# Designing a minibinder for AhpD

The target is alkyl hydroperoxide reductase AhpD from Anaeromyxobacter sp.

Target sequence: MATLDAIREALPEPARDIKLNLQAVLQPGTLTPAQRWGVAVATAAAARNERLLAAVLADARAEVEPAVVEDALAAAAVMAMNNVYYRFRHMVGKASYAEKPARLRMNRLVKPAASKVDFELFALAVSAVNGCETCVRSHEQVVVAGGLSEDQVHEAVRIAAVLHAAAVSLELAGYAAVPSAAAAAG

Starting binder sequence: MTKIKKLKLQFRQLAKKHKKEGNYLDAEATKYHYSLFFDYEDDDEDNEDVVEIAEYLLGFFAQ

In silico complex, binder last:
């Protein structure tokens, strides 16, 4: 069974700091369990490592209602699209592109099963992973206006950063273990 | 005028107001969320999910 304990044990020595951070960042803090595990699920999905996502899902499902997991996965999916599109508009910076209708269907996916503010928090965290400046700024304004503190936002982004790094770190183990050509041949 | 048409107008007016007042981050966030919810559903017919989240968000951006 994939669990975060198994992920931490799989991280190689070059990723020791990430191993320690992965334990620390998911302890209780300023976020509620729904917010913490929702961010973890959303950003593990955004990090696109199946082993990590499976482990995060297994642990999250023990802590939160299915609706929270559903919202987190929806946020990751919708933001994967939106972060590309709105980064493009920001990077080009031409008013003519900003005036075009996006024509990207989102209505069904933005009716959250659990919490509108928490959905925006998941979107913020995924947008940070994917590097969409406009998305990060816009979602942060909504979550703060919706009652979250800057400490809570900061905690969410720390989770996103560590999960992204954990996904990379799992791939290091595979490459760090490349057999010696002399040993394999012999 | 449908609720969607009214909400589209309200968001556009709010973004312009923020821009004129020098609240450029608020204007940007308003325009961003406008495009998330209205750029596909620009018909004159209401969509209950779009109406609900748009009304919810207007309260935040009007501050």
């Amino acid at each position: 069974m994939a669990t975060l304990d198994a992920i931490r044990e799989a991280l190689p020595e070059p990723a020791r700091d990430i191993k320690l951070n992965l334990q620390a960042v998911l302890q209780p803090g300023t976020l509620t369990p729904a917010q913490r595990w929702g961010v973890a699920v959303a950003t593990a999905a955004a990090a696109r490592n199946e082993r990590l996502l499976a482990a995060v899902l297994a642990d999250a499902r023990a802590e939160v209602e299915p609706a929270v997991v559903e919202d987190a996965l929806a946020a990751a999916a919708v933001m994967a699209m939106n972060n590309v599109y709105y980064r493009f508009r920001h990077m080009v910076g031409k008013a003519s592109y900003a005036e075009k209708p996006a024509r990207l269907r989102m209505n069904r996916l933005v009716k959250p099963a659990a919490s509108k503010v928490d959905f925006e928090l998941f979107a913020l965290a995924v947008s940070a992973v994917n590097g969409c400046e406009t998305c990060v700024r816009s979602h942060e304004q909504v979550v703060v206006a919706g009652g979250l503190s800057e400490d809570q936002v900061h905690e969410a982004v720390r989770i996103a950063a560590v999960l992204h790094a954990a996904a990379v770190s799992l791939e290091l183990a595979g490459y760090a273990a490349v057999p010696s050509a002399a040993a394999a041949a012999g | 005028m449908t609720k969607i048409k009214k909400l589209k107008l309200q968001f556009r007016q709010l973004a312009k107001k923020h821009k004129k007042e020098g609240n450029y981050l608020d204007a940007e966030a308003t325009k961003y969320h406008y495009s998330l919810f209205f750029d596909y559903e620009d018909d004159d017919e209401d969509n209950e999910d779009v109406v609900e989240i748009a009304e919810y968000l207007l309260g935040f951006f009007a501050q």

All structures and outcomes here come from computational predictions of the interface, and none has been confirmed by experiment.

## Helices 2 and 3 against the target

Glu28, in the binder's helix 2, rests against target Thr134 and forms a salt bridge with target Arg137. What does p.Glu28Thr do?

Predicted affinity decreases, so the starting design remains the running best. The candidate cannot be placed reliably on the target, leaving its contacts unknown. A likely cause is that threonine, short and neutral, cannot replace the charge pairing with arginine.

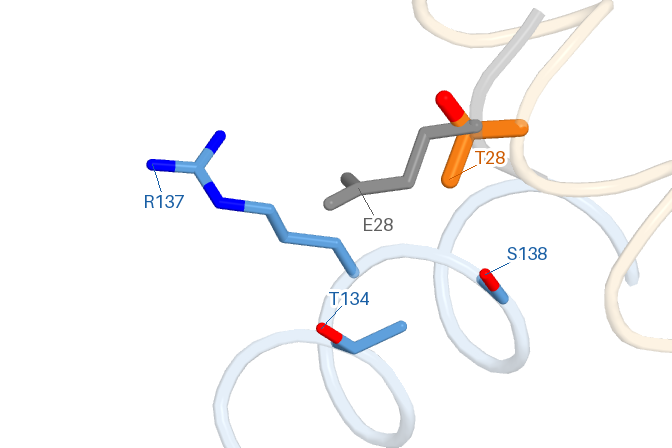
The p.Glu28Thr edit, with the old side chain in gray, the new one in orange, and target Thr134, Arg137 and Ser138 in blue. These views use one predicted model apiece and draw its polar contacts as dashes; some don't hold up in repeat predictions, and the text doesn't count them.

In helix 3, binder Asp49 lies against target Lys111 and makes a salt bridge to it. How does p.Asp49Trp fare?

The edit is computed to be unfavorable and is dropped. No trustworthy arrangement of the complex emerges, but removing the negative charge beside the lysine is a plausible cost.

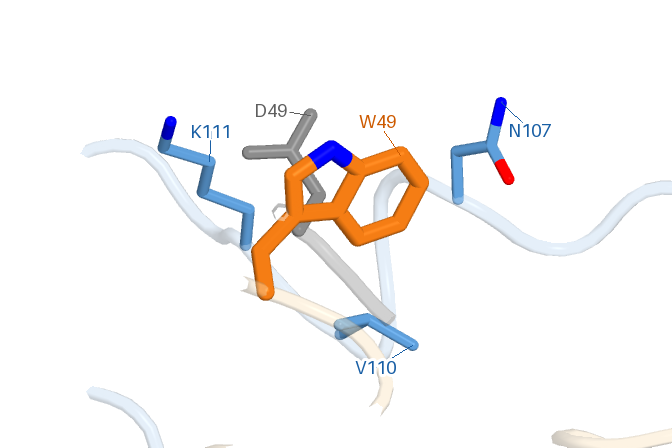
The p.Asp49Trp edit beside target Asn107, Val110 and Lys111.

Binder Ala29 sets its methyl group against target Ser138. What follows from p.Ala29Tyr in helix 2?

This edit is expected to hurt, and alanine stays. The binder's placement becomes uncertain, perhaps because a phenol ring needs more room than this spot offers.

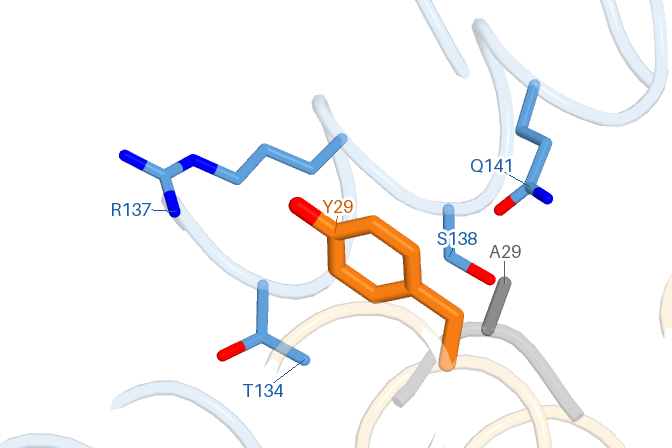
The p.Ala29Tyr edit with target Thr134, Arg137, Ser138 and Gln141.

Tyr56, in the binder's helix 3, only grazes target Val117. What happens with p.Tyr56Trp?

The modelled interaction gets much stronger, and this candidate becomes the running best. Trp56 lies against target Lys116, Val117 and Val142, while the backbone of binder Leu25 gains a hydrogen bond to target Gln141. The larger indole probably spans nonpolar surface, on the valines and the lysine's carbon chain, that tyrosine leaves uncovered.

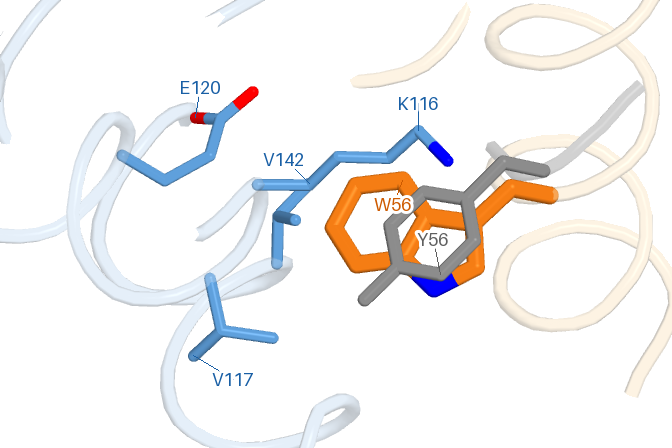
The p.Tyr56Trp edit among target Lys116, Val117, Glu120 and Val142.

With binder Trp56 now touching target Lys116, Val117 and Val142, what is the effect of p.Trp56Gln?

Predicted affinity decreases, so tryptophan is kept. Gln56 merely brushes target Lys116, and the hydrogen bonds from binder Leu25 to target Gln141 and from binder Ser35 to target Arg89 disappear. Binder Asp39 and Asp42 gain salt bridges to target Arg89 and Arg103, respectively, but these apparently cannot make up for the indole's packing.

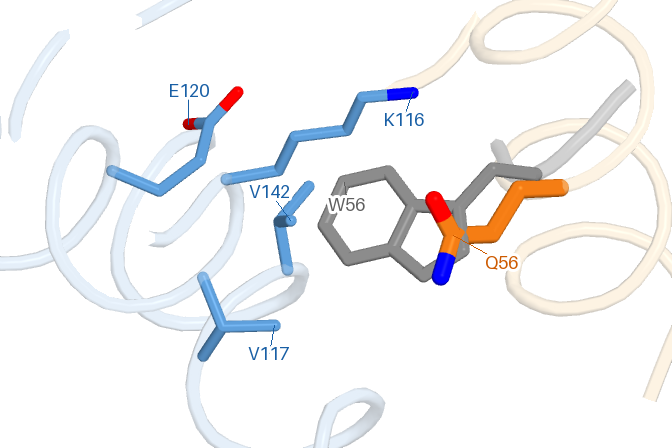
The p.Trp56Gln edit among target Lys116, Val117, Glu120 and Val142.

On helix 2, binder Tyr32 nestles among target Tyr86, Cys135, Ser138 and His139, with a hydrogen bond to the histidine. Binder Phe37 meets target Leu109 and Val110. How do p.Tyr32Asp and p.Phe37Tyr perform together?

The pair is computed to be strongly unfavorable and is discarded. There is no dependable model of the complex to inspect. Replacing a well-surrounded ring with a small charged group could be costly, as could adding a hydroxyl beside nonpolar residues, but neither edit is tested alone.

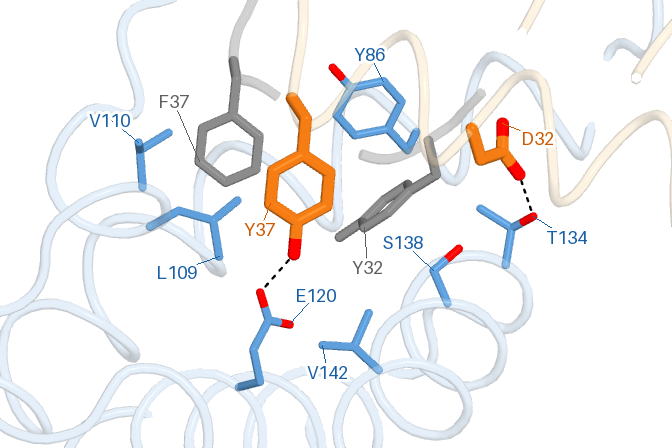
The p.Tyr32Asp and p.Phe37Tyr edits with nearby target residues, including Tyr86, Leu109, Val110 and Ser138.

Binder Asp49 still pairs with target Lys111 in the running best. What does p.Asp49Gly bring?

The modelled interaction gets weaker, and aspartate stays. Gly49 makes only glancing contact with target Val110. Binder Glu52 also loses its salt bridge to target Lys116, although binder Trp56 gains contact with target Glu120. Since both a very large and a very small replacement fall short, the missing charge is the simplest shared explanation. Glycine may also loosen the helix.

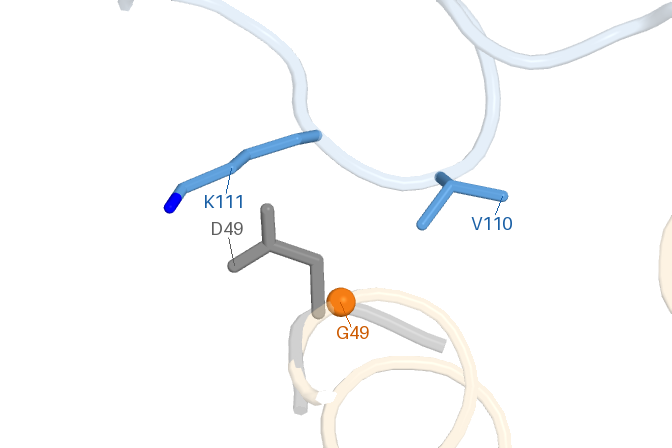
The p.Asp49Gly edit beside target Val110 and Lys111.

## The binder's loop and its flanking helices

Binder Asp39, in the loop, touches target Pro101 and Ala102 and hydrogen-bonds to the target backbone at Ala102 and Arg103. Binder Ile53, in helix 3, contacts target Val110 and Lys116. What comes of combining p.Asp39Pro and p.Ile53Met?

Predicted affinity increases, and both edits enter the running best. The model shows backbone hydrogen bonds from Pro39 to target Ala102 and Arg103, while Met53 keeps isoleucine's partners. Elsewhere, binder His33 settles against target Glu120 and binder Glu41 against target Pro101, though binder Tyr40 loses its hydrogen bond to target Arg105. Proline may stiffen the loop and flexible methionine may fit more closely, but their contributions cannot be separated.

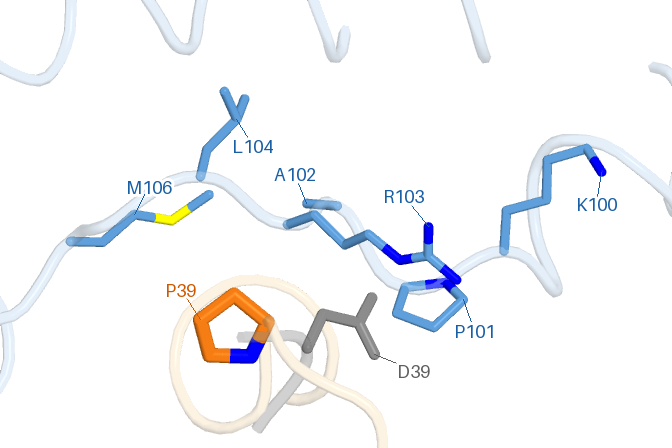
The p.Asp39Pro edit near target Pro101, Ala102, Arg103 and Leu104.

Val50, in the binder's helix 3, leans on target Val110. How does p.Val50Ile compare?

Predicted affinity is essentially unchanged, so valine is retained. Ile50 meets the same target residue, and its extra carbon seems to add little. In the binder's loop, Tyr40 gains a hydrogen bond to the backbone of target Arg103 as Glu41 loses a salt bridge to that arginine.

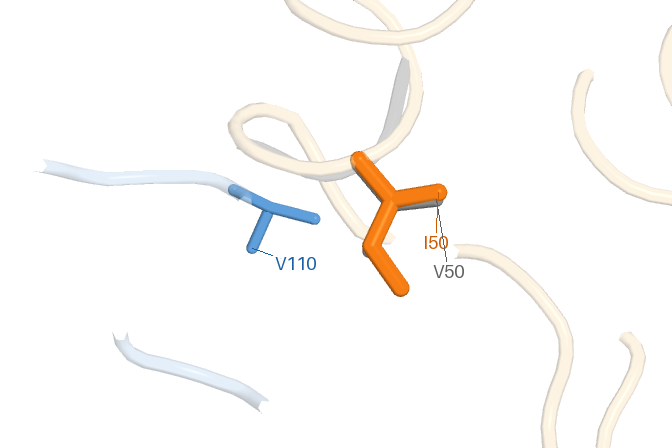
The p.Val50Ile edit next to target Val110.

Binder His33, in helix 2, hydrogen-bonds to target Glu120 and also touches target Ser138 and Val142. Binder Glu41 contacts target Pro101 and pairs with target Arg103. What results from p.His33Tyr with p.Glu41Trp?

The modelled interaction stays about as strong, and neither edit is carried forward. Tyr33 keeps histidine's partners and adds a hydrogen bond to target His139. Trp41 lies along target Glu99, Lys100 and Pro101, without the salt bridge. Binder Pro39 loses its backbone bond to target Ala102. Gains and losses may cancel, or each edit may matter little.

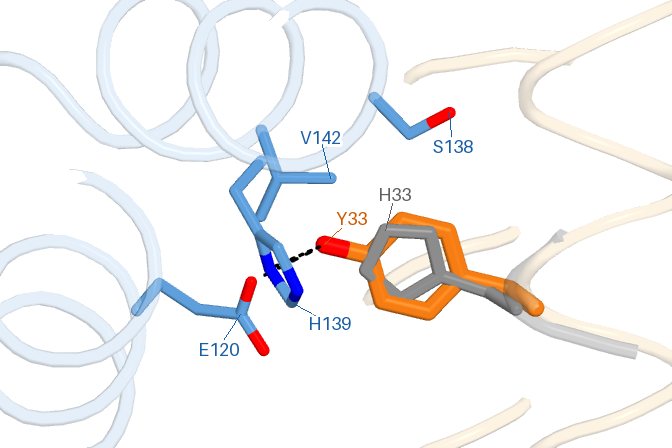
The p.His33Tyr edit with target Glu120, Ser138, His139 and Val142.

The binder's loop residue Tyr40 stretches along target Arg103, Leu104 and Arg105. What does removing its hydroxyl through p.Tyr40Phe do?

The edit is computed to be roughly neutral, and the running best keeps tyrosine. Phe40 covers the same stretch of target loop, which suggests that the ring supplies most of what this position contributes.

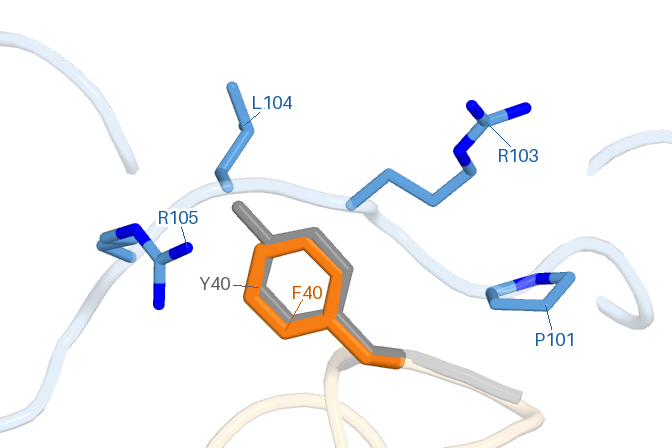
The p.Tyr40Phe edit alongside target Pro101, Arg103, Leu104 and Arg105.

Binder Pro39 makes backbone hydrogen bonds with target Ala102 and Arg103, while binder Trp56 covers target Lys116, Val117 and Val142. How does a candidate with p.Pro39Met and p.Trp56Asp fare?

Predicted affinity decreases sharply, and both edits are left behind. The binder has no reliable position on the target. Losing the indole is a reasonable suspect, given the earlier glutamine result, but a more flexible loop could contribute too.

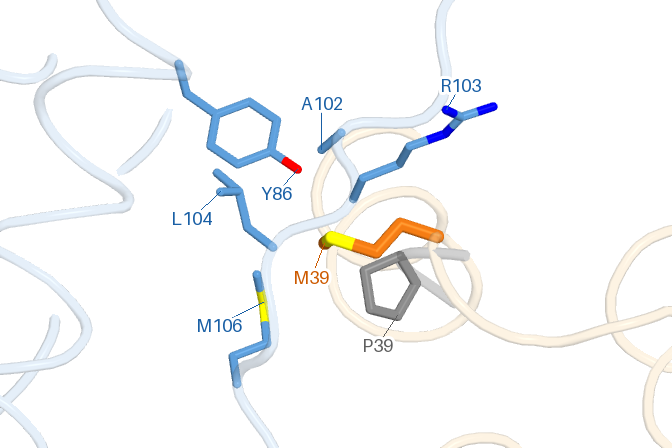
The p.Pro39Met edit with target Tyr86, Ala102, Arg103, Leu104 and Met106.

## Along the binder's helical faces

Binder Leu36, in helix 2, fits among target Tyr86, Met106 and Leu109. What is the effect of p.Leu36Phe?

It is expected to hurt considerably, so leucine stays. Phe36 keeps those neighbors and also reaches target Asn82 and His139. However, binder Glu28 and Ser35 lose their respective hydrogen bonds to target Thr134 and Arg89, and binder His33 loses its packing against target Glu120. The ring may be too bulky, shifting the whole helix. Touching more residues does not necessarily mean fitting better.

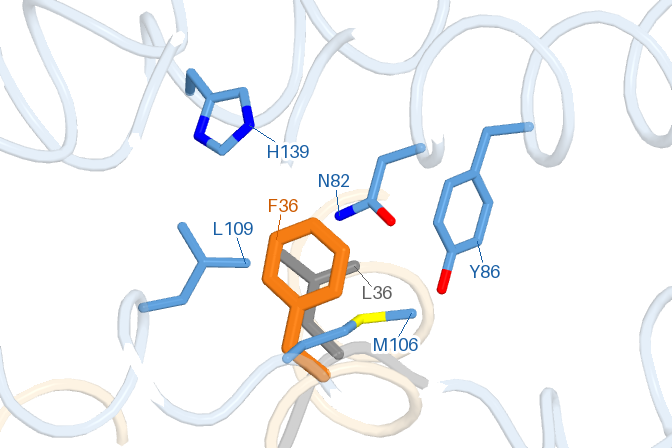
The p.Leu36Phe edit among target Asn82, Tyr86, Met106, Leu109 and His139.

Near the start of helix 2, binder Asp26 hydrogen-bonds to target Gln141. What happens when p.Asp26Lys reverses its charge?

The edit is computed to be favorable and joins the running best. Lys26 hardly reaches target Gln141, but binder Leu25 and Glu28 both gain packing against target Arg137. The lysine's own contacts do not explain the result, so the benefit may be indirect, arising from how this end of the helix sits.

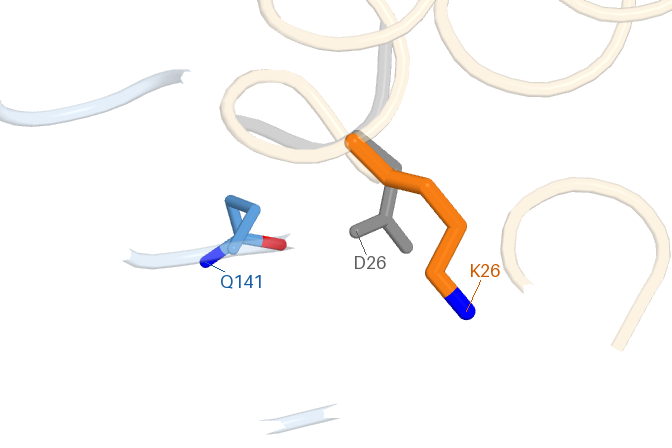
The p.Asp26Lys edit next to target Gln141.

Its neighbor, binder Leu25, now rests on target Arg137 and Gln141. What does p.Leu25Ser change?

Predicted affinity holds about level, and leucine remains. Ser25 hydrogen-bonds through its backbone to target Gln141, while the packing of binder positions 25 and 28 against target Arg137 is lost. A polar contact may be compensating, or that packing may be worth little.

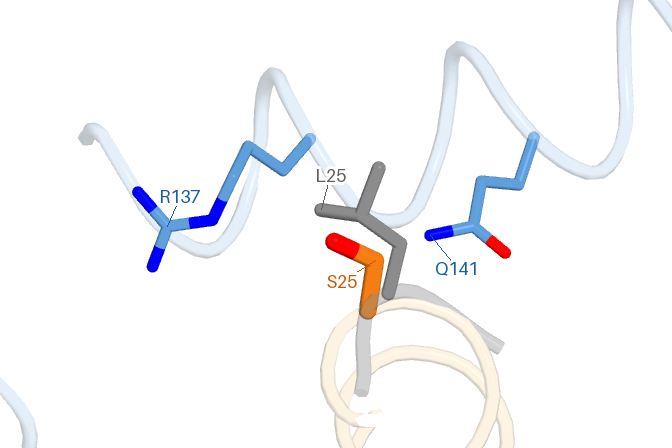
The p.Leu25Ser edit beside target Arg137 and Gln141.

On helix 3, binder Val50 still touches target Val110. How does p.Val50Phe turn out?

The modelled interaction gets weaker, so the edit is set aside. Phe50 finds no partner beyond target Val110. Binder Pro39 and Glu52 gain contacts, but farther away binder Leu25 loses its packing against target Arg137 and Gln141, as does binder Glu28 against target Thr134. Since isoleucine is tolerated here, the larger ring may be tilting the binder.

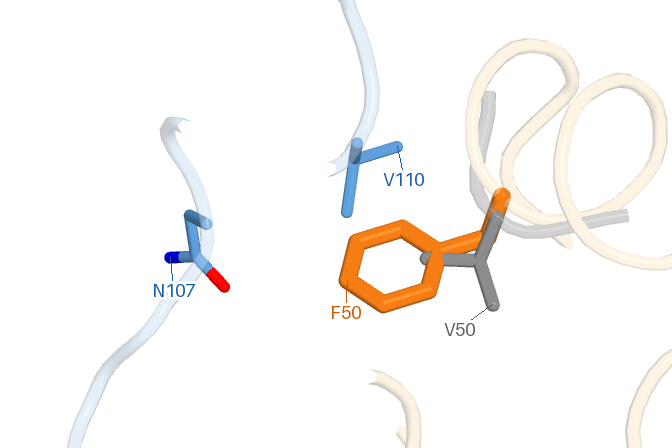
The p.Val50Phe edit near target Asn107 and Val110.

## The whole interface

The best design overall carries p.Asp26Lys, p.Asp39Pro, p.Ile53Met and p.Tyr56Trp. Its modelled interaction is much stronger than that of the starting design, and its interface is predicted with confidence.

Its sequence is: MTKIKKLKLQFRQLAKKHKKEGNYLKAEATKYHYSLFFPYEDDDEDNEDVVEMAEWLLGFFAQ

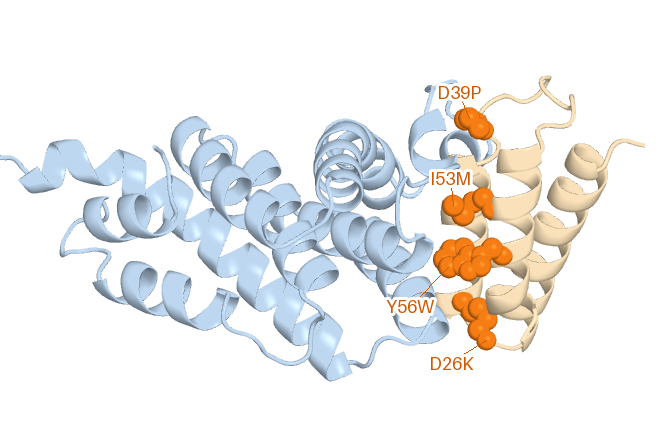
The whole complex, with the target in pale blue, the binder in pale orange, and side chains that differ from the start as orange spheres.

On the binder's helix 3, the predictions favor tryptophan at position 56, where it spans target Lys116, Val117 and Val142 in a way that neither tyrosine nor glutamine does. They also favor an acidic residue at 49, facing target Lys111, and a modest branched side chain at 50, either valine or isoleucine, against target Val110.

On helix 2, the preferred pattern is glutamate at 28 for target Arg137, a small residue at 29 against target Ser138, and leucine at 36 among target Tyr86, Met106 and Leu109. Binder Tyr32 and His33 offer rings that both pack and hydrogen-bond, to target His139 and Glu120 respectively, although neither is varied alone. Lysine is favored over aspartate at 26, while 25 accepts leucine or serine.

In the binder's loop, the predictions accept either tyrosine or phenylalanine at 40, along target Arg103 to Arg105. They favor proline at 39 in combination with methionine at 53 in helix 3.

The changes to avoid, according to these predictions, are removing the binder's negative charge at 28 or 49, placing a small polar side chain at 56, and introducing aromatic bulk at 29, 36 or 50. Extra size appears useful where there is uncovered target surface to reach, and costly where a smaller side chain already fits.